Client: How does a binder cover exposed hydrophobic side chains when amides and arginines lie all around them? That is the problem at this site on a response regulatory domain-containing protein from Paracoccaceae.

The target: MEKGQRLRMTETELAGLRALVADDNPINLQIIDSFLRRLGLTTTLVENGRQAVDQWAPGRFDILCLDIAMPELSGLEALRQIQRRAQTAGARVTPALAITANALPAQVSEYLAVGFDGCIAKPVRRVQIGEEIQRVLGRDAATAAE

The starting minibinder, 77 residues long: SSPELRDFIRQLLDAQDDPARFIRVLEEQMVPVFRENPAEFLEFQAMIRFIASEVSPEAFAKFQRLEREVNALNAAQ

Predicted complex (target, then binder):
Amino acid sequence: MEKGQRLRMTETELAGLRALVADDNPINLQIIDSFLRRLGLTTTLVENGRQAVDQWAPGRFDILCLDIAMPELSGLEALRQIQRRAQTAGARVTPALAITANALPAQVSEYLAVGFDGCIAKPVRRVQIGEEIQRVLGRDAATAAE
Amino acid sequence: SSPELRDFIRQLLDAQDDPARFIRVLEEQMVPVFRENPAEFLEFQAMIRFIASEVSPEAFAKFQRLEREVNALNAAQ
Repeated sequence: MEKGQRLRMTETELAGLRALVADDNPINLQIIDSFLRRLGLTTTLVENGRQAVDQWAPGRFDILCLDIAMPELSGLEALRQIQRRAQTAGARVTPALAITANALPAQVSEYLAVGFDGCIAKPVRRVQIGEEIQRVLGRDAATAAE
Repeated sequence: SSPELRDFIRQLLDAQDDPARFIRVLEEQMVPVFRENPAEFLEFQAMIRFIASEVSPEAFAKFQRLEREVNALNAAQ
């Protein structure tokens, strides 16, 4: 299948979605930002887990893309804090992708147990991140009875 | 990370739809940037390879030649 067709399908489903992206390496942020914007998303970029927690608010983002290995506050702890804030506010949990250099099966199991909905191993490719966002949002509890 | 490395990456990302421009950015900047940033070459080598492979066969081939040059320079340390 031609890459253009696959990207076009992903762009249709993802256009206008709002992503919060956290990574302590500014080059990773540049790369992920470029990929997401080319897929039609708008992005908020932060440099650590504390900033991710501070930027999160109910209904503000459609997807979280969190690096795991960040200093001070890891992506695991950032997600836990966001989930606690969502529960306190009676808000839906924002779907989350882990983006990591470490994707051994036991590590991925840990990320999913904390509440990540998927995991992308670095280095990140545009098609891969688009497909994983589509998968996660297709499985998002948005279709659940409320 | 250095301002030069961040600018190099920005230029590559901006040139993804323009293979000739992508190749020129590689030719002009890749070796000097990664001589000064060898650890970051190891970190981003595979990502840039993937991007180049999606840009064009010529960009991929150019990246591979320059990749070998960077590796040779870094091994000489």

Consultant: The binder's first and third helices meet the target's helical stretch from P26 to R38 and its loop from P123 to R125. Every structure and shift in binding here is computed, with no measurement to confirm it. Each variant is compared with the template, the best design so far.

Client: The binder's I9, in helix 1, touches the target's I27 and I31, while F44, in helix 3, touches both plus N28. True or false: I9F with F44M is predicted to cost binding.

Consultant: True, predicted binding is lost. F9 keeps both isoleucines, but M44 reaches only I27. Thinner coverage may be responsible, though either change could contribute.

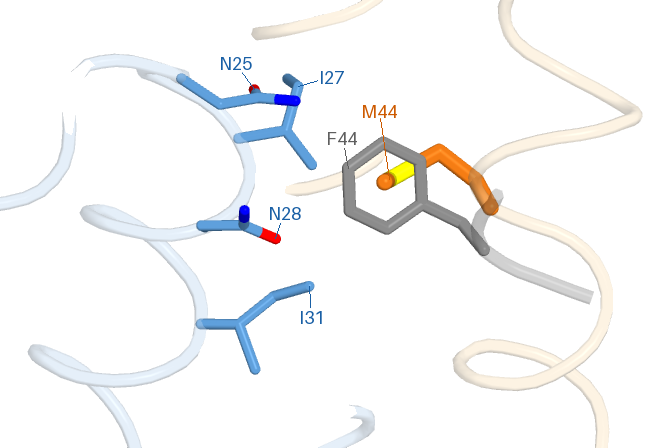
F44M beside target N25, I27, N28 and I31, with the old side chain gray, the new one orange and target residues blue. Only one of the repeated predictions is pictured each time, with dashes for its possible hydrogen bonds; the text follows the consensus of the predictions, so the two can differ.

Client: The binder's S1 rests on target I27, and L13, in helix 1, on Q30, I31 and S34. Do S1L and L13H make the modelled association less stable?

Consultant: Yes, far less, and no reliable pose emerges. A polar ring may fit leucine's place poorly, but S1L isn't cleared.

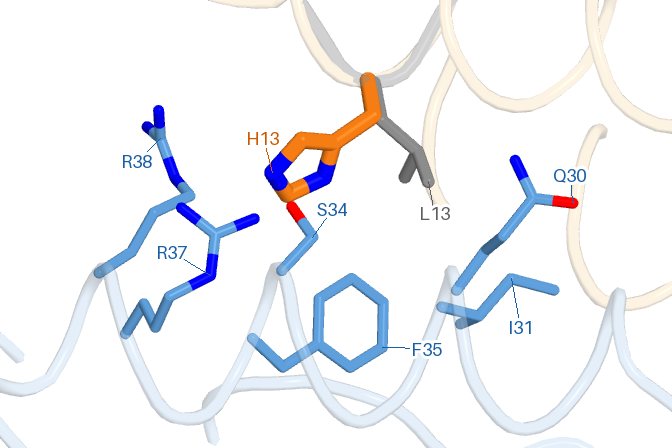
L13H overlaid on the earlier pose, near target Q30, I31 and S34.

Client: The binder's loop residue D17 forms a salt bridge with target R38. If D17S and F44N, at the phenylalanine covering target I27, were the only differences, would predicted binding remain the same?

Consultant: No, it would decrease. S17 has no steady partner, and the binder's Q16 loses its hydrogen bond to target S34. N44 touches I27 and hydrogen-bonds to target N25. Losing the charge pair is a plausible cost.

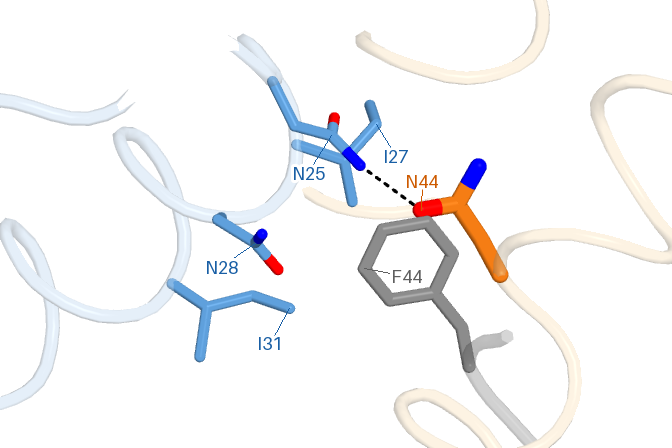
F44N among target N25, I27, N28 and I31.

Client: What's the predicted effect of L13N and D17E, at the binder's contacts with target I31 and R38?

Consultant: Negative, strongly so, with no trustworthy pose. Glutamate preserves the charge, so I suspect the loss of leucine's hydrophobic surface more.

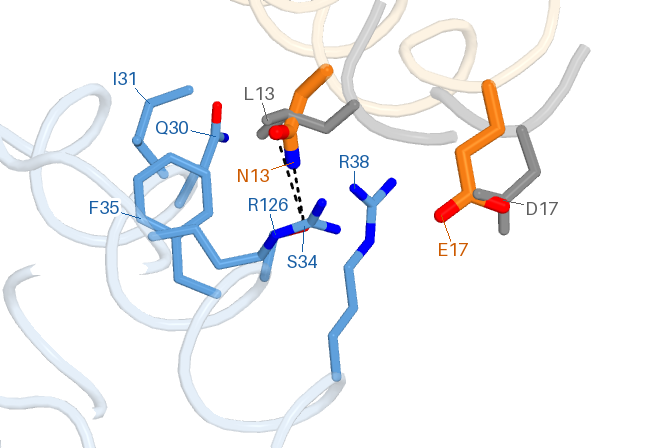
L13N and D17E with target I31, S34 and R38.

Client: The binder's L5 touches target I27, L13 lies against I31, and Q16 contacts S34 and R38. True or false: L5V, L13F and Q16L would cost predicted binding.

Consultant: True, a great deal, and the placement becomes uncertain. All three replacements are hydrophobic, which suggests that shape or Q16's hydrogen bonding matters too.

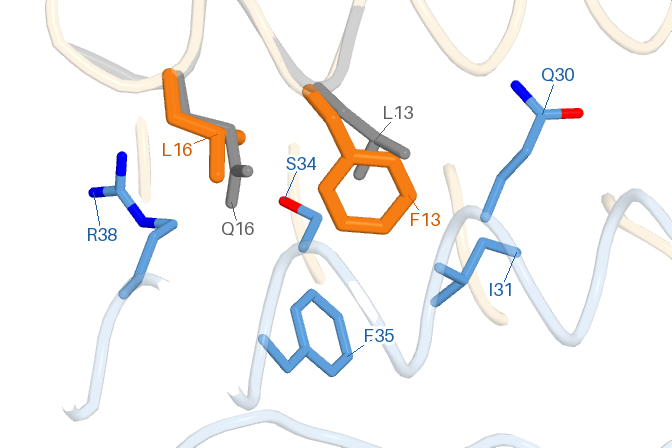
L13F and Q16L overlaid on the earlier pose, near target I31, S34 and R38.

Client: The binder's I9 and L13 share target I31, and D17 pairs with R38. Do I9S, L13Y and D17R destabilize the modelled association?

Consultant: Yes, severely, leaving no dependable pose. Serine removes hydrophobic surface, tyrosine adds bulk, and arginine could repel R38. Any of these might suffice.

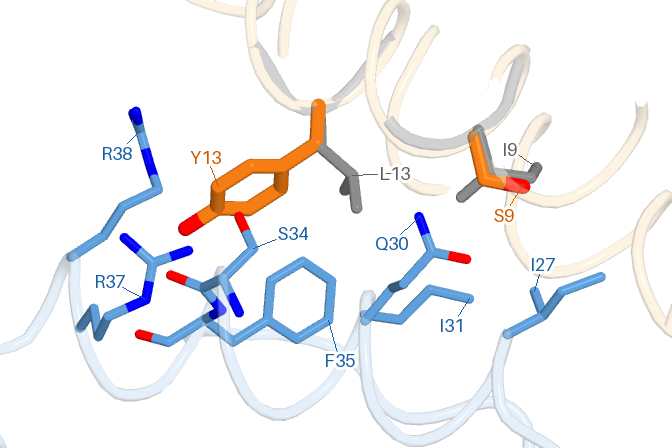
L13Y and I9S overlaid on the earlier pose, near target I27, Q30 and I31.

Client: The binder's R10 grazes target Q30, E40 grazes I27, and L13 sits against Q30, I31 and S34. With only R10E, L13I and E40R, would predicted binding hold steady?

Consultant: No, it would fall sharply, with no clear pose. Isoleucine branches closer to the backbone than leucine and may fit differently, but the two charge reversals confound that reading.

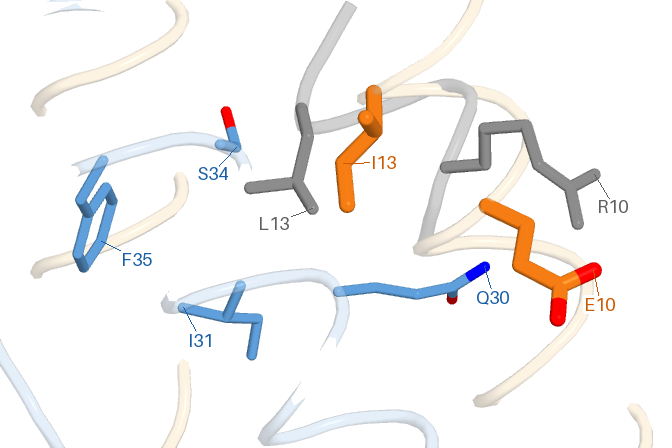
L13I and R10E with target Q30, I31, S34 and F35.

Client: In the binder's helix 3, M47 touches target I31 and P123, and F50 touches P123 and R125. What's the predicted effect of M47Q and F50E?

Consultant: Positive, and large; this becomes the template. Q47 keeps methionine's contacts and hydrogen-bonds to the target's V124 backbone, while E50 forms a salt bridge with R125. The binder's E43 loses its hydrogen bond to target N25. The pair probably succeeds by giving this loop polar partners while still covering I31.

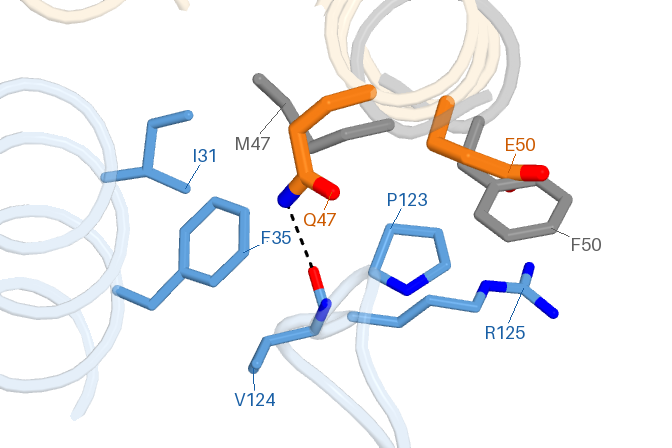
M47Q and F50E with target I31, P123, V124 and R125.

Client: The binder's R6 contacts target P26, I27 and Q30, L13 still meets I31, and D17 pairs with R38. True or false: R6T, L13R and D17A would cost predicted binding.

Consultant: True, heavily, and the pose shifts. R13 hydrogen-bonds to target Q30 and pairs with D33, but sits near the like-charged R37. T6 keeps only P26, A17 has no steady contact, and the binder's I9 leaves both target isoleucines. The new polar contacts apparently can't repay those losses.

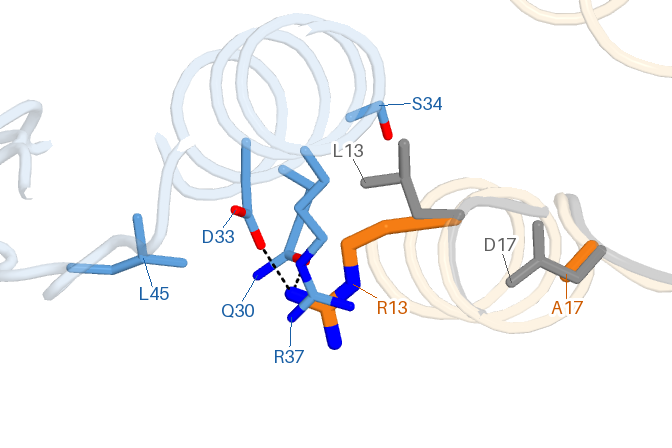
L13R and D17A near target Q30, D33, S34 and R37, with the old binder overlaid on the new pose.

Client: Binder L13 and I51, in helix 3, start out against target I31 and F35 respectively. Do L13K and I51D make the modelled association less stable?

Consultant: Yes, much less, and no convincing pose remains. Charges beside a hydrophobic patch probably shed water without finding compensating partners.

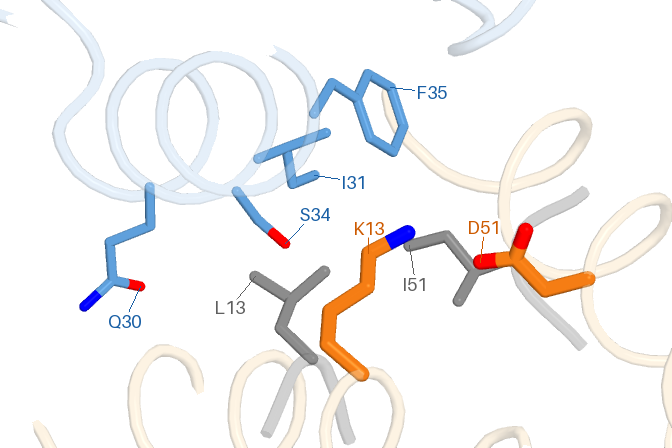
L13K and I51D with target Q30, I31, S34 and F35.

Client: The binder's I9 covers target I27 and I31, while E43 now lacks a steady contact. Would I9Y and E43F alone leave predicted binding unchanged?

Consultant: No, it would decrease. Y9 keeps only I27, and F43 merely brushes target N25 and N28. As with I9F, a ring may be too bulky here, though neither change appears alone.

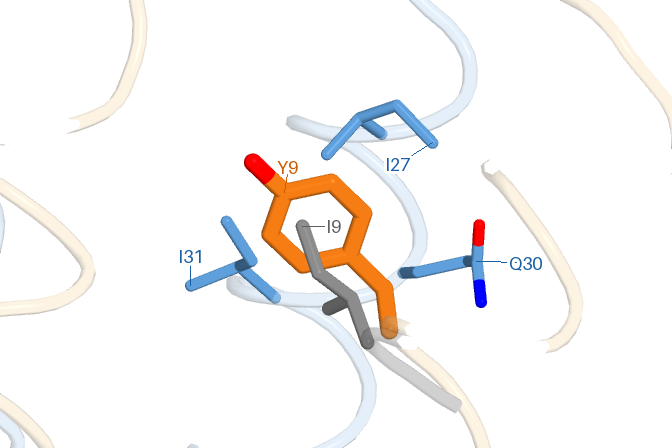
I9Y with target I27, Q30 and I31.

Client: In helix 1, binder L5 leans on target I27 and R10 skims Q30. What's the predicted effect of L5H and R10K?

Consultant: Negative. K10 skims Q30 just as arginine does, but H5 hardly reaches I27, so weaker hydrophobic contact is the likelier cause.

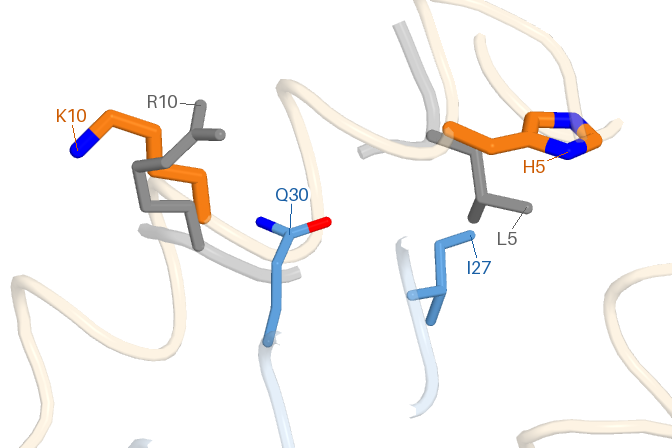
L5H and R10K with target I27 and Q30.

Client: The binder's F34, in helix 2, has no steady target contact, and F44 now touches target N25, I27 and N28. True or false: F34Y with F44N would cost predicted binding.

Consultant: False; it gains predicted binding and becomes the template. N44 hydrogen-bonds to N25 and retains I27, while Y34 still has no steady partner. F44N also appears in the weaker D17S variant, so the difference could lie in keeping D17, in Y34, or in the altered template. The contacts don't settle it.

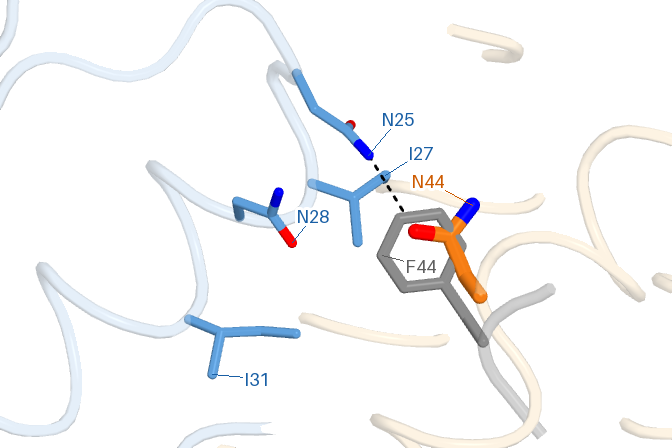
F44N beside target N25, I27, N28 and I31.

Client: Binder I9 now touches target I27, Q30 and I31, and I51 touches I31. E54, in helix 3, lies against R125 and R126 and hydrogen-bonds to the R126 and V127 backbone. Do I9V, I51L and E54Y destabilize the modelled association?

Consultant: No, it becomes more stable, and all three enter the template. V9 and L51 keep their predecessors' contacts. Y54 retains the backbone hydrogen bonds and R126 contact while trading R125 for F35. Elsewhere, binder Q16 regains its bond to target S34, and L13 leaves I31. Tyrosine plausibly suits this spot by offering both a ring and a hydroxyl, but the credit belongs to the set.

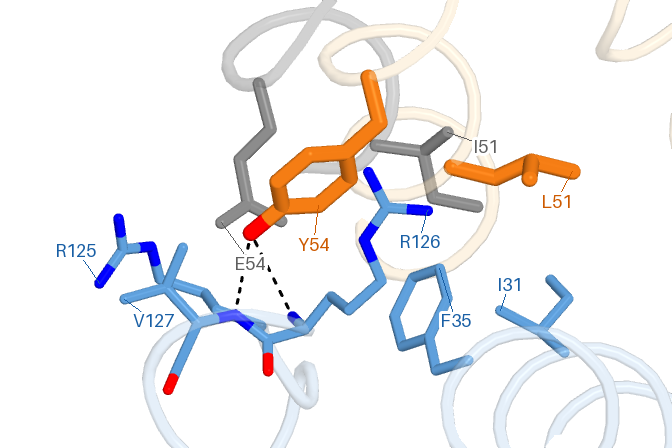
E54Y and I51L with target I31, F35, R125, R126 and V127.

Client: Binder S1 touches target P26, Q16 hydrogen-bonds to S34 and R38, and Q47 contacts I31, P123 and the V124 backbone. With only S1M, Q16S and Q47V, would predicted binding remain the same?

Consultant: No, it would drop steeply, with no credible pose. Valine's side chain cannot hydrogen-bond, and serine may be too short to replace glutamine, so both polar anchors are probably compromised.

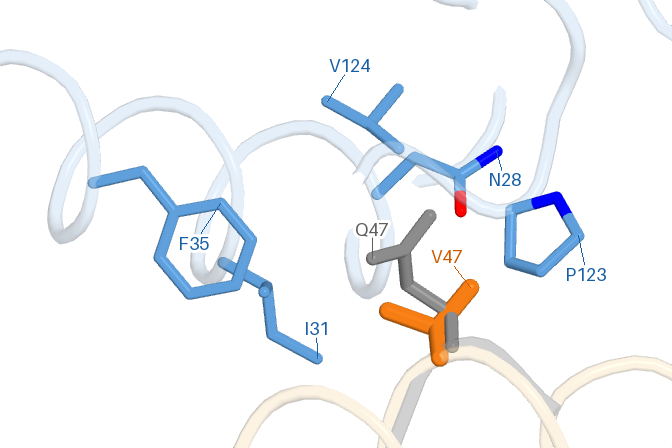
Q47V overlaid on the earlier pose, near target I31, P123 and V124.

Client: Binder R10 grazes target Q30, and Q16 bonds to S34 and R38. What's the predicted effect of R10E and Q16R?

Consultant: Negative. E10 still only grazes Q30, but R16 loses glutamine's hydrogen bonds and brings positive charge close to R38. The binder's Y54 also trades its backbone bonds for contact with R38. Repulsion between the arginines may start that rearrangement.

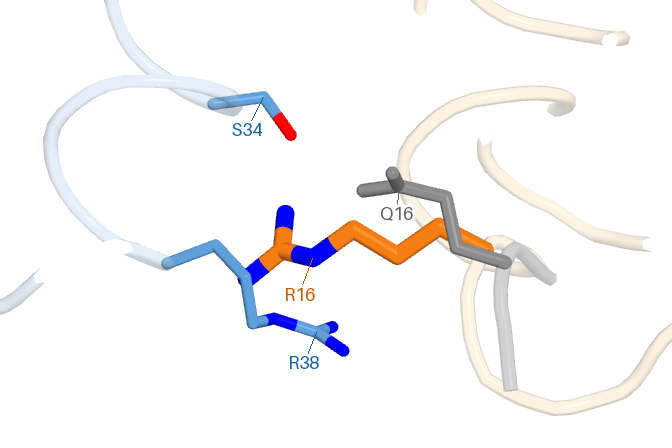
Q16R with target S34 and R38.

Client: Which design comes out best overall?

Consultant: The one carrying I9V, F34Y, F44N, M47Q, F50E, I51L and E54Y. It is predicted to bind far better than the start, with a confidently modelled interface.

Its sequence: SSPELRDFVRQLLDAQDDPARFIRVLEEQMVPVYRENPAEFLENQAQIRELASYVSPEAFAKFQRLEREVNALNAAQ

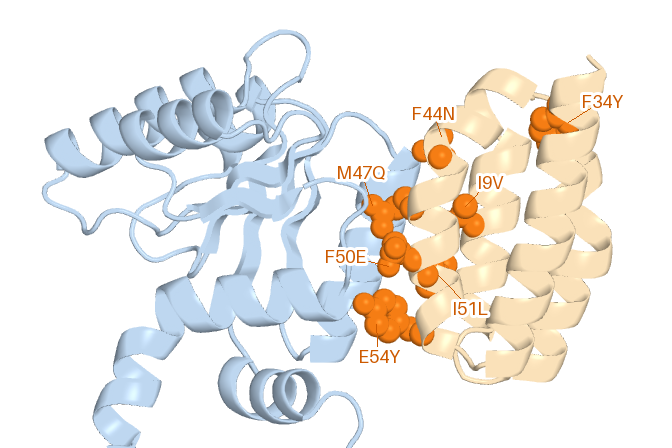
The final complex, with the target pale blue, the binder pale orange and side chains that differ from the start as orange spheres.

Client: So what does this target want from a binder?

Consultant: The predictions favor aliphatic side chains at binder positions 5, 9 and 51, covering target I27 and I31, and leucine at 13. Every variant replacing L13 fares far worse, although each has other changes and L13 ends up touching only target Q30.

Around that center they favor well-matched polar groups: binder Q16 and D17 facing target S34 and R38, Q47 reaching the V124 backbone, and E50 beside R125. Binder Y54 suits target F35 and the R126 and V127 backbone, while N44 can pair with target N25, though its benefit is less certain.

They argue against rings at binder position 9, charges at 13 or 51, positive groups facing target R38, and giving up the glutamines at 16 and 47. Since the changes all come in groups, each preference remains an inference.